A helix-borne glutamate stands out at this site, with a phenylalanine, a serine and a tryptophan of the binder gathered around it. It belongs to the target, an EthD domain-containing protein from Chloroflexota, and the binder is a nanobody of 118 residues. All structures and binding effects here are a model's predictions, presumably reasonable but never measured.

Target sequence: MQKLVFVLQLRDDMGREEALRYWREAHGPIACKLPGLKKYVQDHATAALEGDLQFGGVAELWFDSREALESALASPEWRATLADVPNFAVLERSWGALVDEVAVV

Starting nanobody: QVQLQESGGGLVQAGGSLRLSCAGSGRTISRFLMAWFRQAPGKEREFVSSIWISSDSRVYRDSVKGRFTIARDNAANAVYLQMNSLKPEDTAVYYCAAIYIRAVNTYWGQGTQVTVSS

Predicted complex (target, then binder):
């Protein structure tokens, strides 16, 4: 399994609940069409441990293999997913990484 | 916008070698995930190899590991695929792609034919 993580910044001109609802209900189905995607999780941030919330949430995406991930990144479905992000988030202030998922417990 | 041009394809005997080049123009390719894909007649386009921006990490499909090597030359604004120990199943059109992960654009070259005869 290969995992991609995105930390998303929500639009300032939308209510937080509205943006998160869009992410779940409208964006989610678009992202689910990614080829080779095996699992998709949205972590909606609900409270900061201190201060103000610094981000809207985290998208977690699992692919069968690195090859599947590379193919998804080159796909029209990837482009469609990114094209939809501005409807609820700010792509320029969001960032992502490939991660090794290590289960400690 | 970036334009990509592949070269170095041709006909080669099994066990032979070829070096593919992907020259970028219009923009530097240093900020892109650069990848090689291939497509045999009647098959889906498949991932071959990539070289990543931040770590200079290189990825290969399992069937080409140990035989193919990808390299980036930012001074030449180019990416290369050294293909050794070629097999008939490597026969395909090879495409170079420039992927900017955080944008809606993927740029593709026109392709270069690689034919490996037994």
């Amino acid at each position: 399994m290969q995992k991609l993580v995105f930390v998303l910044q929500l639009r300032d001109d939308m209510g937080r609940e509205e943006a998160l609802r869009y992410w779940r209900e409208a964006h989610g189905p678009i992202a689910c069409k990614l080829p080779g995607l095996k699992k998709y999780v949205q972590d909606h941030a609900t409270a900061a441990l201190e201060g103000d919330l610094q981000f809207g949430g985290v998208a977690e995406l699992w692919f069968d293999s690195r090859e599947a991930l590379e193919s998804a990144l080159a796909s029209p479905e990837w482009r469609a997913t990114l094209a939809d992000v501005p409807n609820f988030a700010v792509l320029e202030r969001s960032w992502g990484a490939l991660v090794d998922e290590v289960a400690v417990v | 916008q970036v334009q990509l041009q592949e070269s170095g394809g041709g006909l080669v005997q099994a066990g032979g070698s070829l070096r593919l080049s992907c020259a970028g123009s219009g923009r530097t390719i240093s900020r892109f995930l650069m990848a090689w894909f291939r497509q045999a007649p009647g098959k889906e386009r498949e991932f071959v190899s990539s070289i990543w921006i931040s770590s200079d990490s290189r990825v290969y499909r399992d069937s080409v590991k140990g035989r193919f090597t990808i390299a980036r030359d930012n001074a030449a604004n180019a990416v290369y695929l050294q293909m050794n120990s070629l097999k008939p199943e490597d026969t395909a059109v090879y495409y170079c792609a420039a992927i900017y992960i955080r944008a809606v654009n993927t740029y593709w070259g026109q392709g270069t034919q690689v034919t490996v005869s037994s």

Numbering runs sequentially along each chain and follows no antibody scheme. The glutamate is the target's E70, which accepts hydrogen bonds from S50 and W52 in the binder's CDR2. The binder's framework covers the same helical stretch: F47 lies against the target's E67 and E70, R61 forms a salt bridge with E67, F37 rests on S71 and A74, and W108 also meets A74. CDR3 runs across the target's L73, A74, W78, R79, L82 and A83 and reaches a loop containing L91, E92 and S94. Each trial is compared with the baseline, meaning the best design so far.

Trial 1 is I101L, and its predicted binding outcome, with the baseline as the point of comparison, is a wash. In CDR3, the binder's I101 lies against the target's L73 and W78 and makes a backbone hydrogen bond to W78. Leucine keeps only the L73 contact. It has the same size and much the same hydrophobic character as isoleucine, which may be enough here. The baseline keeps I101.

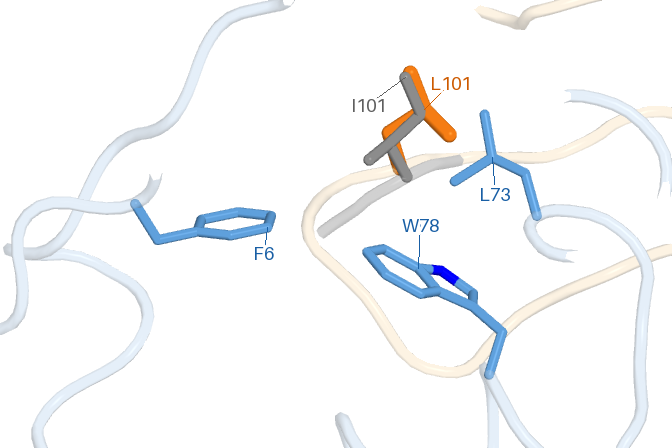
I101L near the target's F6, L73 and W78, with the old side chain in gray, the new one in orange and target residues in blue. Each close-up shows one of several predicted models, with close polar atoms joined by dashes; the discussion ignores those that don't recur across predictions.

Trial 2, a note on A103F: predicted affinity for the target stays about where it is. The binder's A103, in CDR3, only grazes the target's L82, and phenylalanine does no more. The ring apparently finds no surface to bury itself against, and the change is not kept.

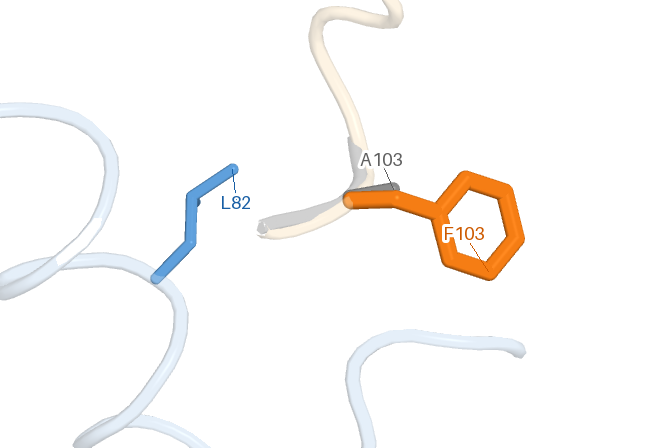
A103F beside the target's L82.

Trial 3 combines V59I and I101R, and this variant seems, by prediction, to bind far less strongly than the baseline. Beforehand, V59 in CDR2 rests on the target's R66, and I101 on its L73 and W78. Afterward the model cannot place the binder with confidence, so there are no new contacts to read. A charge in a hydrophobic spot is a plausible cause, but the extra bulk at 59 cannot be cleared of blame. Both changes are dropped.

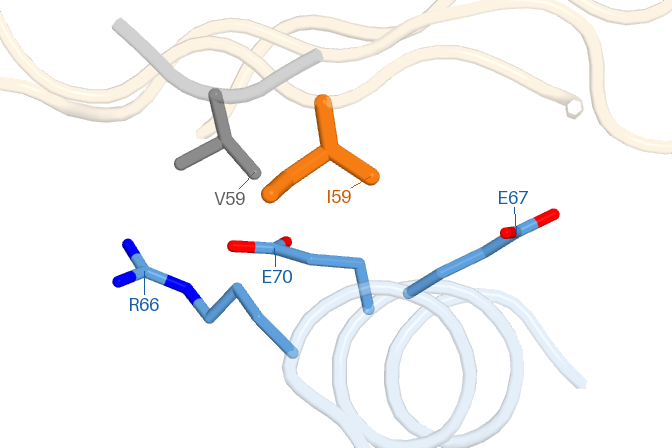
V59I with the target's R66, E67 and E70.

Trial 4, computed for L33R: weaker binding to the target. The binder's L33, in CDR1, sits at the fringe of the target's E70 and L73. Arginine might look like a partner for the glutamate, yet the variant has no dependable pose. One possibility is that a long, charged side chain does not fit this close to the interface. L33 stays.

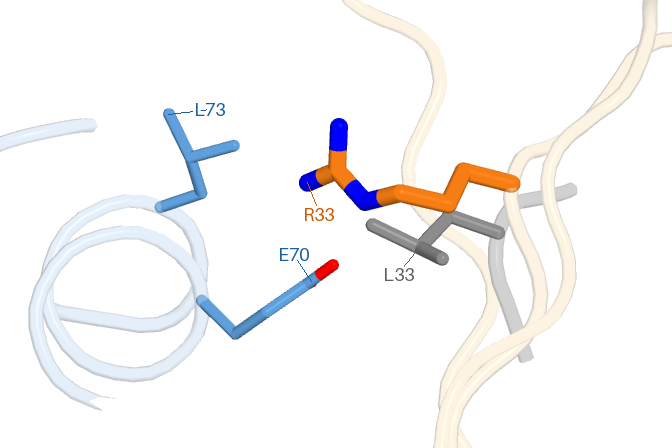
L33R near the target's E70 and L73.

As for trial 5, I101A, the binder is predicted to end up binding worse. Alanine keeps the backbone hydrogen bond to the target's W78 and a contact with L73, but no longer lies against W78. The binder's L33 meanwhile settles against the target's E70. Leucine also gave up the W78 packing without an evident cost, so the likelier explanation is that alanine leaves too little hydrophobic volume at this position. The change is discarded.

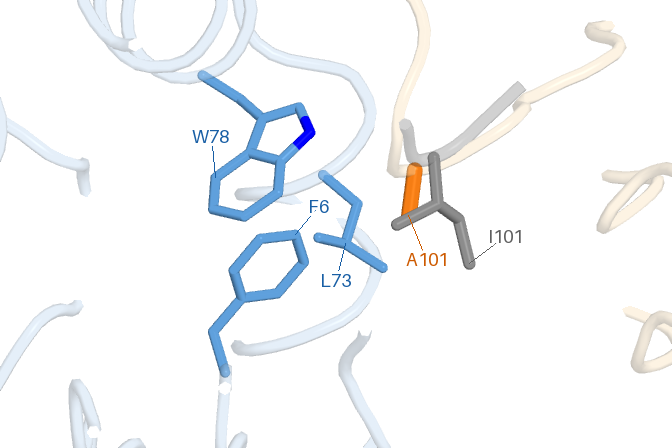
I101A with the target's F6, L73 and W78.

Trial 6 substitutes N105E, which is predicted to outperform the baseline. The binder's N105, in CDR3, brushes the target's R79, while the glutamate has no lasting contact with the target. A negative charge in the neighborhood of an arginine could help at a distance, but no salt bridge appears and the contacts do not explain the gain. E105 enters the baseline.

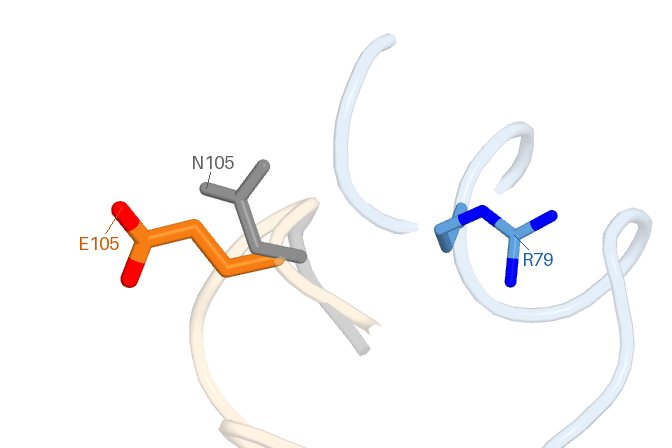
N105E near the target's R79.

In trial 7, the predicted result of I99V against the baseline is a large loss. In the current baseline, I99 of CDR3 spans the target's L73 and A74. Valine, shorter by one carbon, reaches only A74. The inference is that the tip of the isoleucine fills a close-fitting hydrophobic space on this helix, so even a conservative trim is costly. I99 is retained.

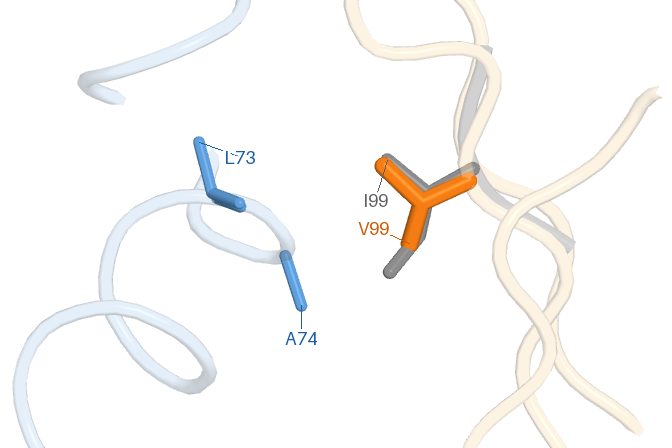
I99V against the target's L73 and A74.

Trial 8, a note on Y100G: it improves predicted affinity for the target. The binder's Y100 has no stable contact with the target, and the glycine comes just within reach of the target's W78 and L82. Glycine allows backbone angles that other residues disfavor, so it may let CDR3 settle closer to the target. Removing a bulky ring could have the same effect. G100 is carried forward.

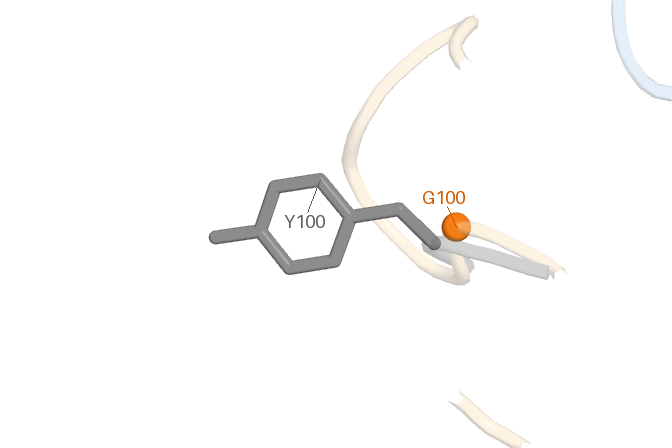
Y100G, with no target residue close enough to be drawn.

Trial 9 makes A103S, and the model suggests that this variant binds more strongly than the baseline. Serine skims the target's L82 just as alanine does, and elsewhere the binder's I101 loses its contact with the target's L73. Neither observation accounts for an improvement. A small polar group may simply suit a loop position where phenylalanine also found little to touch. S103 joins the baseline.

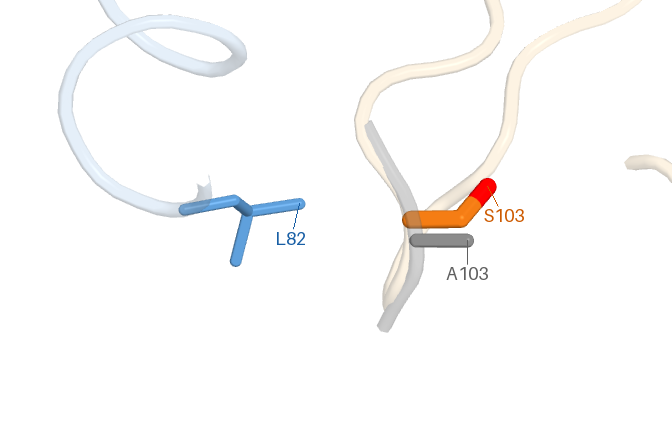
A103S beside the target's L82.

Trial 10, computed for S57R together with R102F: weaker binding. S57 in CDR2 makes no regular contact, and arginine there brings a positive charge close to the target's R66. In CDR3, R102 hydrogen-bonds to the backbone of the target's L91 and S94. Phenylalanine trades those bonds for packing against the target's F6, S94, W95 and G96. Charge repulsion and the loss of a hydrogen-bond donor are both reasonable suspects, and this trial cannot separate them. Neither change is kept.

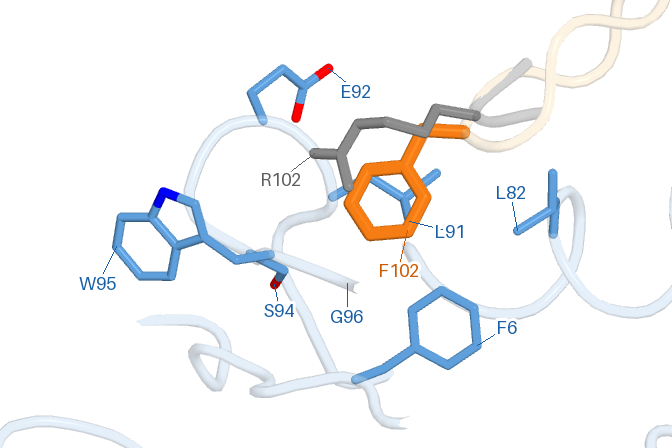
R102F among the target's F6, L82, L91, E92, S94, W95 and G96.

As for trial 11, L33Y with I101L, the binder comes out worse in predicted binding. Where L33 makes only glancing contact, tyrosine presses on the target's E70 and L73 and hydrogen-bonds to E70. L101 keeps the backbone bond to the target's W78 and adds contact with L73. However, the binder's W52 loses its contact with the target's R66. Since I101L was neutral on an earlier baseline, suspicion falls on the tyrosine, which may crowd its neighbors. The pair is dropped.

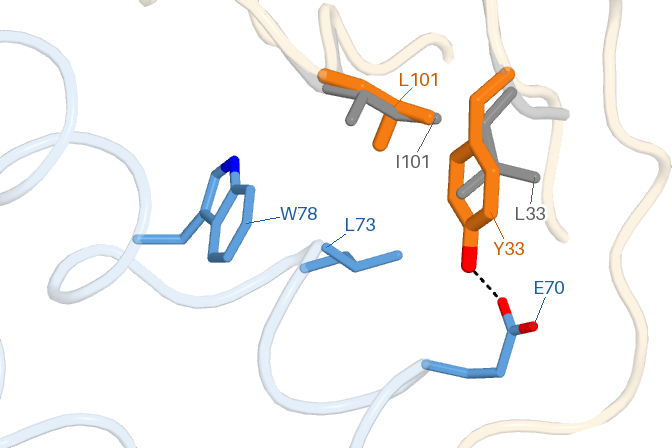
I101L and L33Y with the target's E70, L73 and W78.

Trial 12 substitutes W52R, and in the prediction it underperforms the baseline. The binder's W52 lies against the target's R66, E70, L73 and L98, the last on a strand, and also hydrogen-bonds to E70. Arginine forms a salt bridge with E70 but gives up that packing and sits near the like charge of R66. The binder's L33 gains contact with the target's L73. An ion pair appears to be a poor exchange for a broad ring that supplies both surface and a hydrogen bond, and W52 stays.

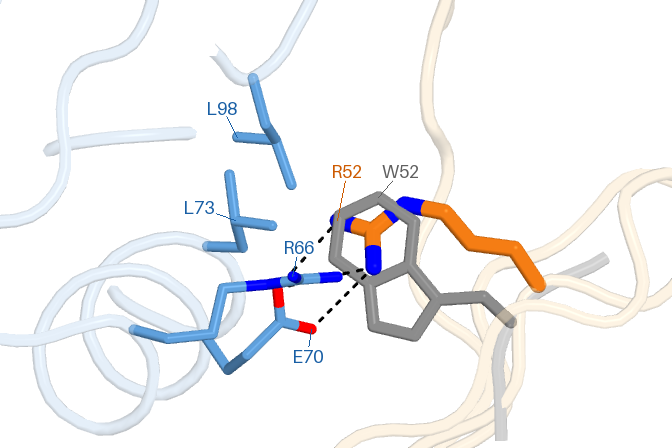
W52R with the target's R66, E70, L73 and L98.

In trial 13, the modelled binding outcome for L33Y alone is a large loss relative to the baseline. Tyrosine again hydrogen-bonds to the target's E70 and lies against E70 and L73, both of which leucine merely grazes. The tyrosine is thus sufficient for a predicted loss, although its contacts look favorable and do not explain it. Taken with L33R, this suggests little room at 33 for anything larger than leucine. The baseline is unchanged.

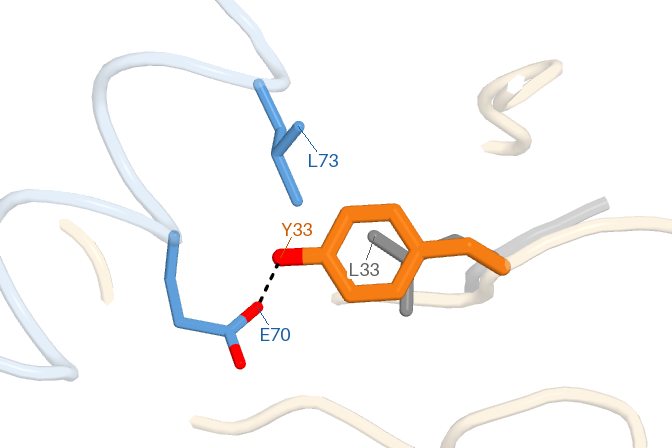
L33Y against the target's E70 and L73.

Trial 14, a note on R102K with T106L: together they raise predicted affinity. Lysine gives up arginine's hydrogen bond to the backbone of the target's L91, keeps the one to S94, and lays its chain against F6 and L91. At 106, also in CDR3, leucine loses threonine's hydrogen bond to the target's R79 but still rests against that residue. The binder's L33 also gains contact with the target's L73. Both changes exchange some polar bonding for a more hydrophobic contact, which may suit these surfaces, though neither can be credited alone. K102 and L106 both enter the baseline.

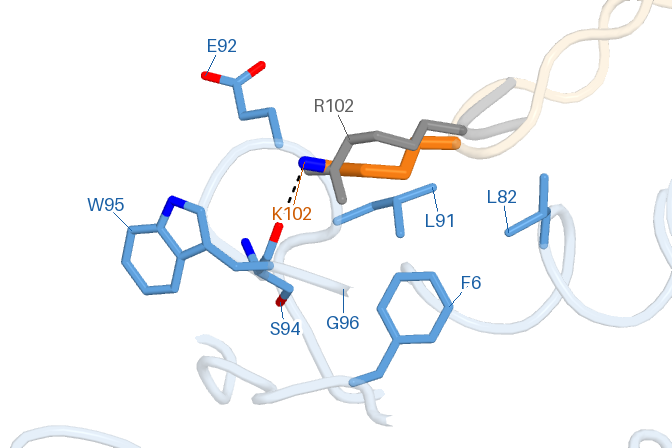
R102K among the target's F6, L82, L91, E92, S94, W95 and G96.

Trial 15 returns to I101L, and the variant appears in the model to bind about as strongly as the baseline. Here I101 touches the target's L73 and makes the backbone hydrogen bond to W78, while leucine keeps only the L73 contact. This echoes trial 1 and suggests that hydrophobic bulk matters more at 101 than branching or that particular bond. Isoleucine remains.

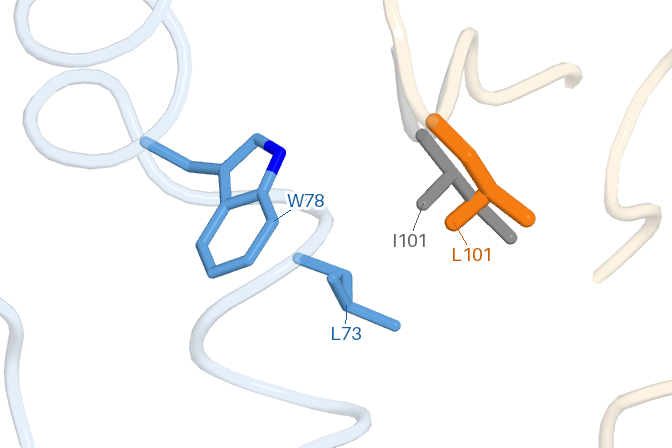
I101L with the target's L73 and W78.

Trial 16, computed for V59T: weaker binding to the target. The binder's V59 now lies against the target's R66 and E70. Threonine, nearly the same shape, keeps those contacts and hydrogen-bonds to both residues. The new bonds may fail to repay the cost of stripping water from a hydroxyl, whereas valine can cover the carbon portions of these charged side chains without that cost. V59 is kept.

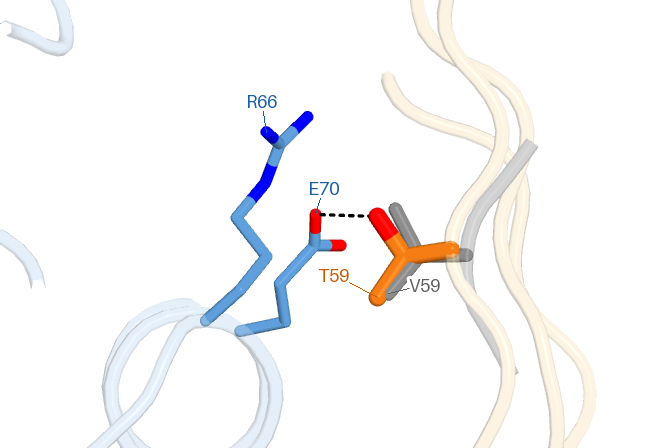
V59T between the target's R66 and E70.

As for trial 17, W52D with S57E, the binder is expected to end up binding worse. At 57, where serine just reaches the target's R66, glutamate forms a salt bridge with it. At 52, aspartate holds none of tryptophan's contacts with the target's R66, E70, L73 and L98. Losing the ring probably outweighs the new ion pair, in line with W52R, but the effect of S57E alone is unknown. Both changes are set aside.

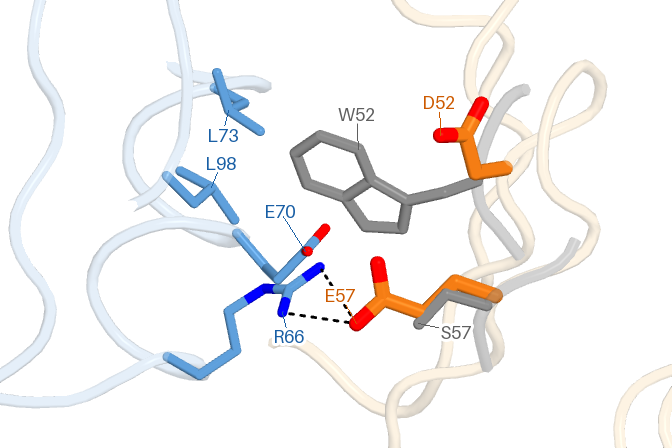
W52D and S57E with the target's R66, E70, L73 and L98.

Trial 18 substitutes W52R on the updated baseline, and its predicted standing is below that baseline. As before, arginine pairs with the target's E70, approaches the positive R66 and loses tryptophan's packing, including that on L73 and L98. The binder's V104 gains a backbone hydrogen bond to the target's R79, evidently without making up the difference. W52 remains in place.

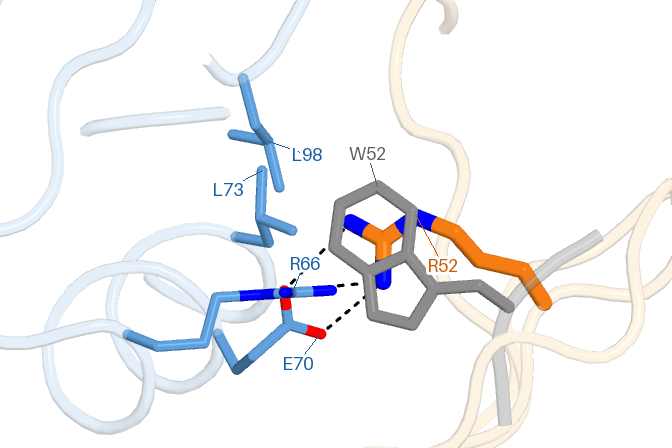
W52R near the target's R66, E70, L73 and L98.

The best design overall is the baseline from trial 14, carrying Y100G, R102K, A103S, N105E and T106L, all in CDR3. It is predicted to bind far better than the starting nanobody, and its interface is modelled with confidence.

Final nanobody: QVQLQESGGGLVQAGGSLRLSCAGSGRTISRFLMAWFRQAPGKEREFVSSIWISSDSRVYRDSVKGRFTIARDNAANAVYLQMNSLKPEDTAVYYCAAIGIKSVELYWGQGTQVTVSS

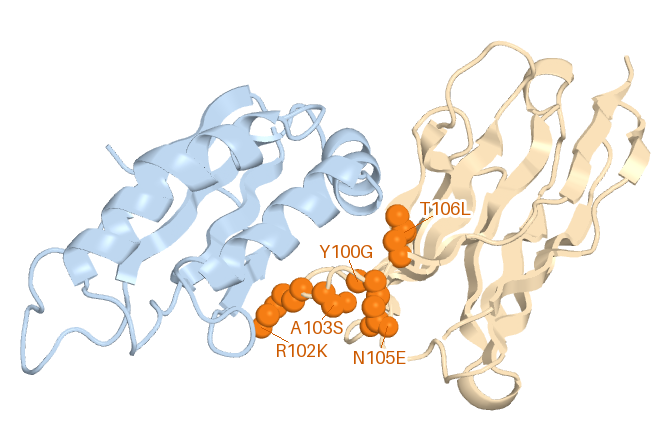
The whole final complex, with the target in pale blue, the binder in pale orange and side chains that differ from the start as orange spheres.

The predictions favor a binder that covers this target's helices with well-fitted, mostly hydrophobic side chains. Around the target's R66, E70 and L73, they favor tryptophan at binder position 52, valine at 59 and leucine at 33. The target's L73 and A74 call for the full reach of isoleucine at 99, with isoleucine or leucine at 101. The binder's F37, F47, S50, R61 and W108 complete this face, and V104 covers the target's L82 and A83, though none of these binder positions is varied here.

In the rest of CDR3, the predictions favor glycine at 100, whose backbone hydrogen-bonds to the target's R79 in the final model, along with serine at 103 and glutamate at 105, whose benefits the contacts leave unexplained. Lysine at 102, reaching the target's F6, L91 and S94, and leucine at 106, against its R79, are favored as a pair. The predictions argue against shrinking 99 or 101, enlarging 33, replacing the ring at 52 with a charge, and probably placing positive charge beside the target's R66. Above all, they discourage chasing the target's E70 with extra polar partners: new bonds to it from 33, 52 and 59 all come with weaker predicted binding.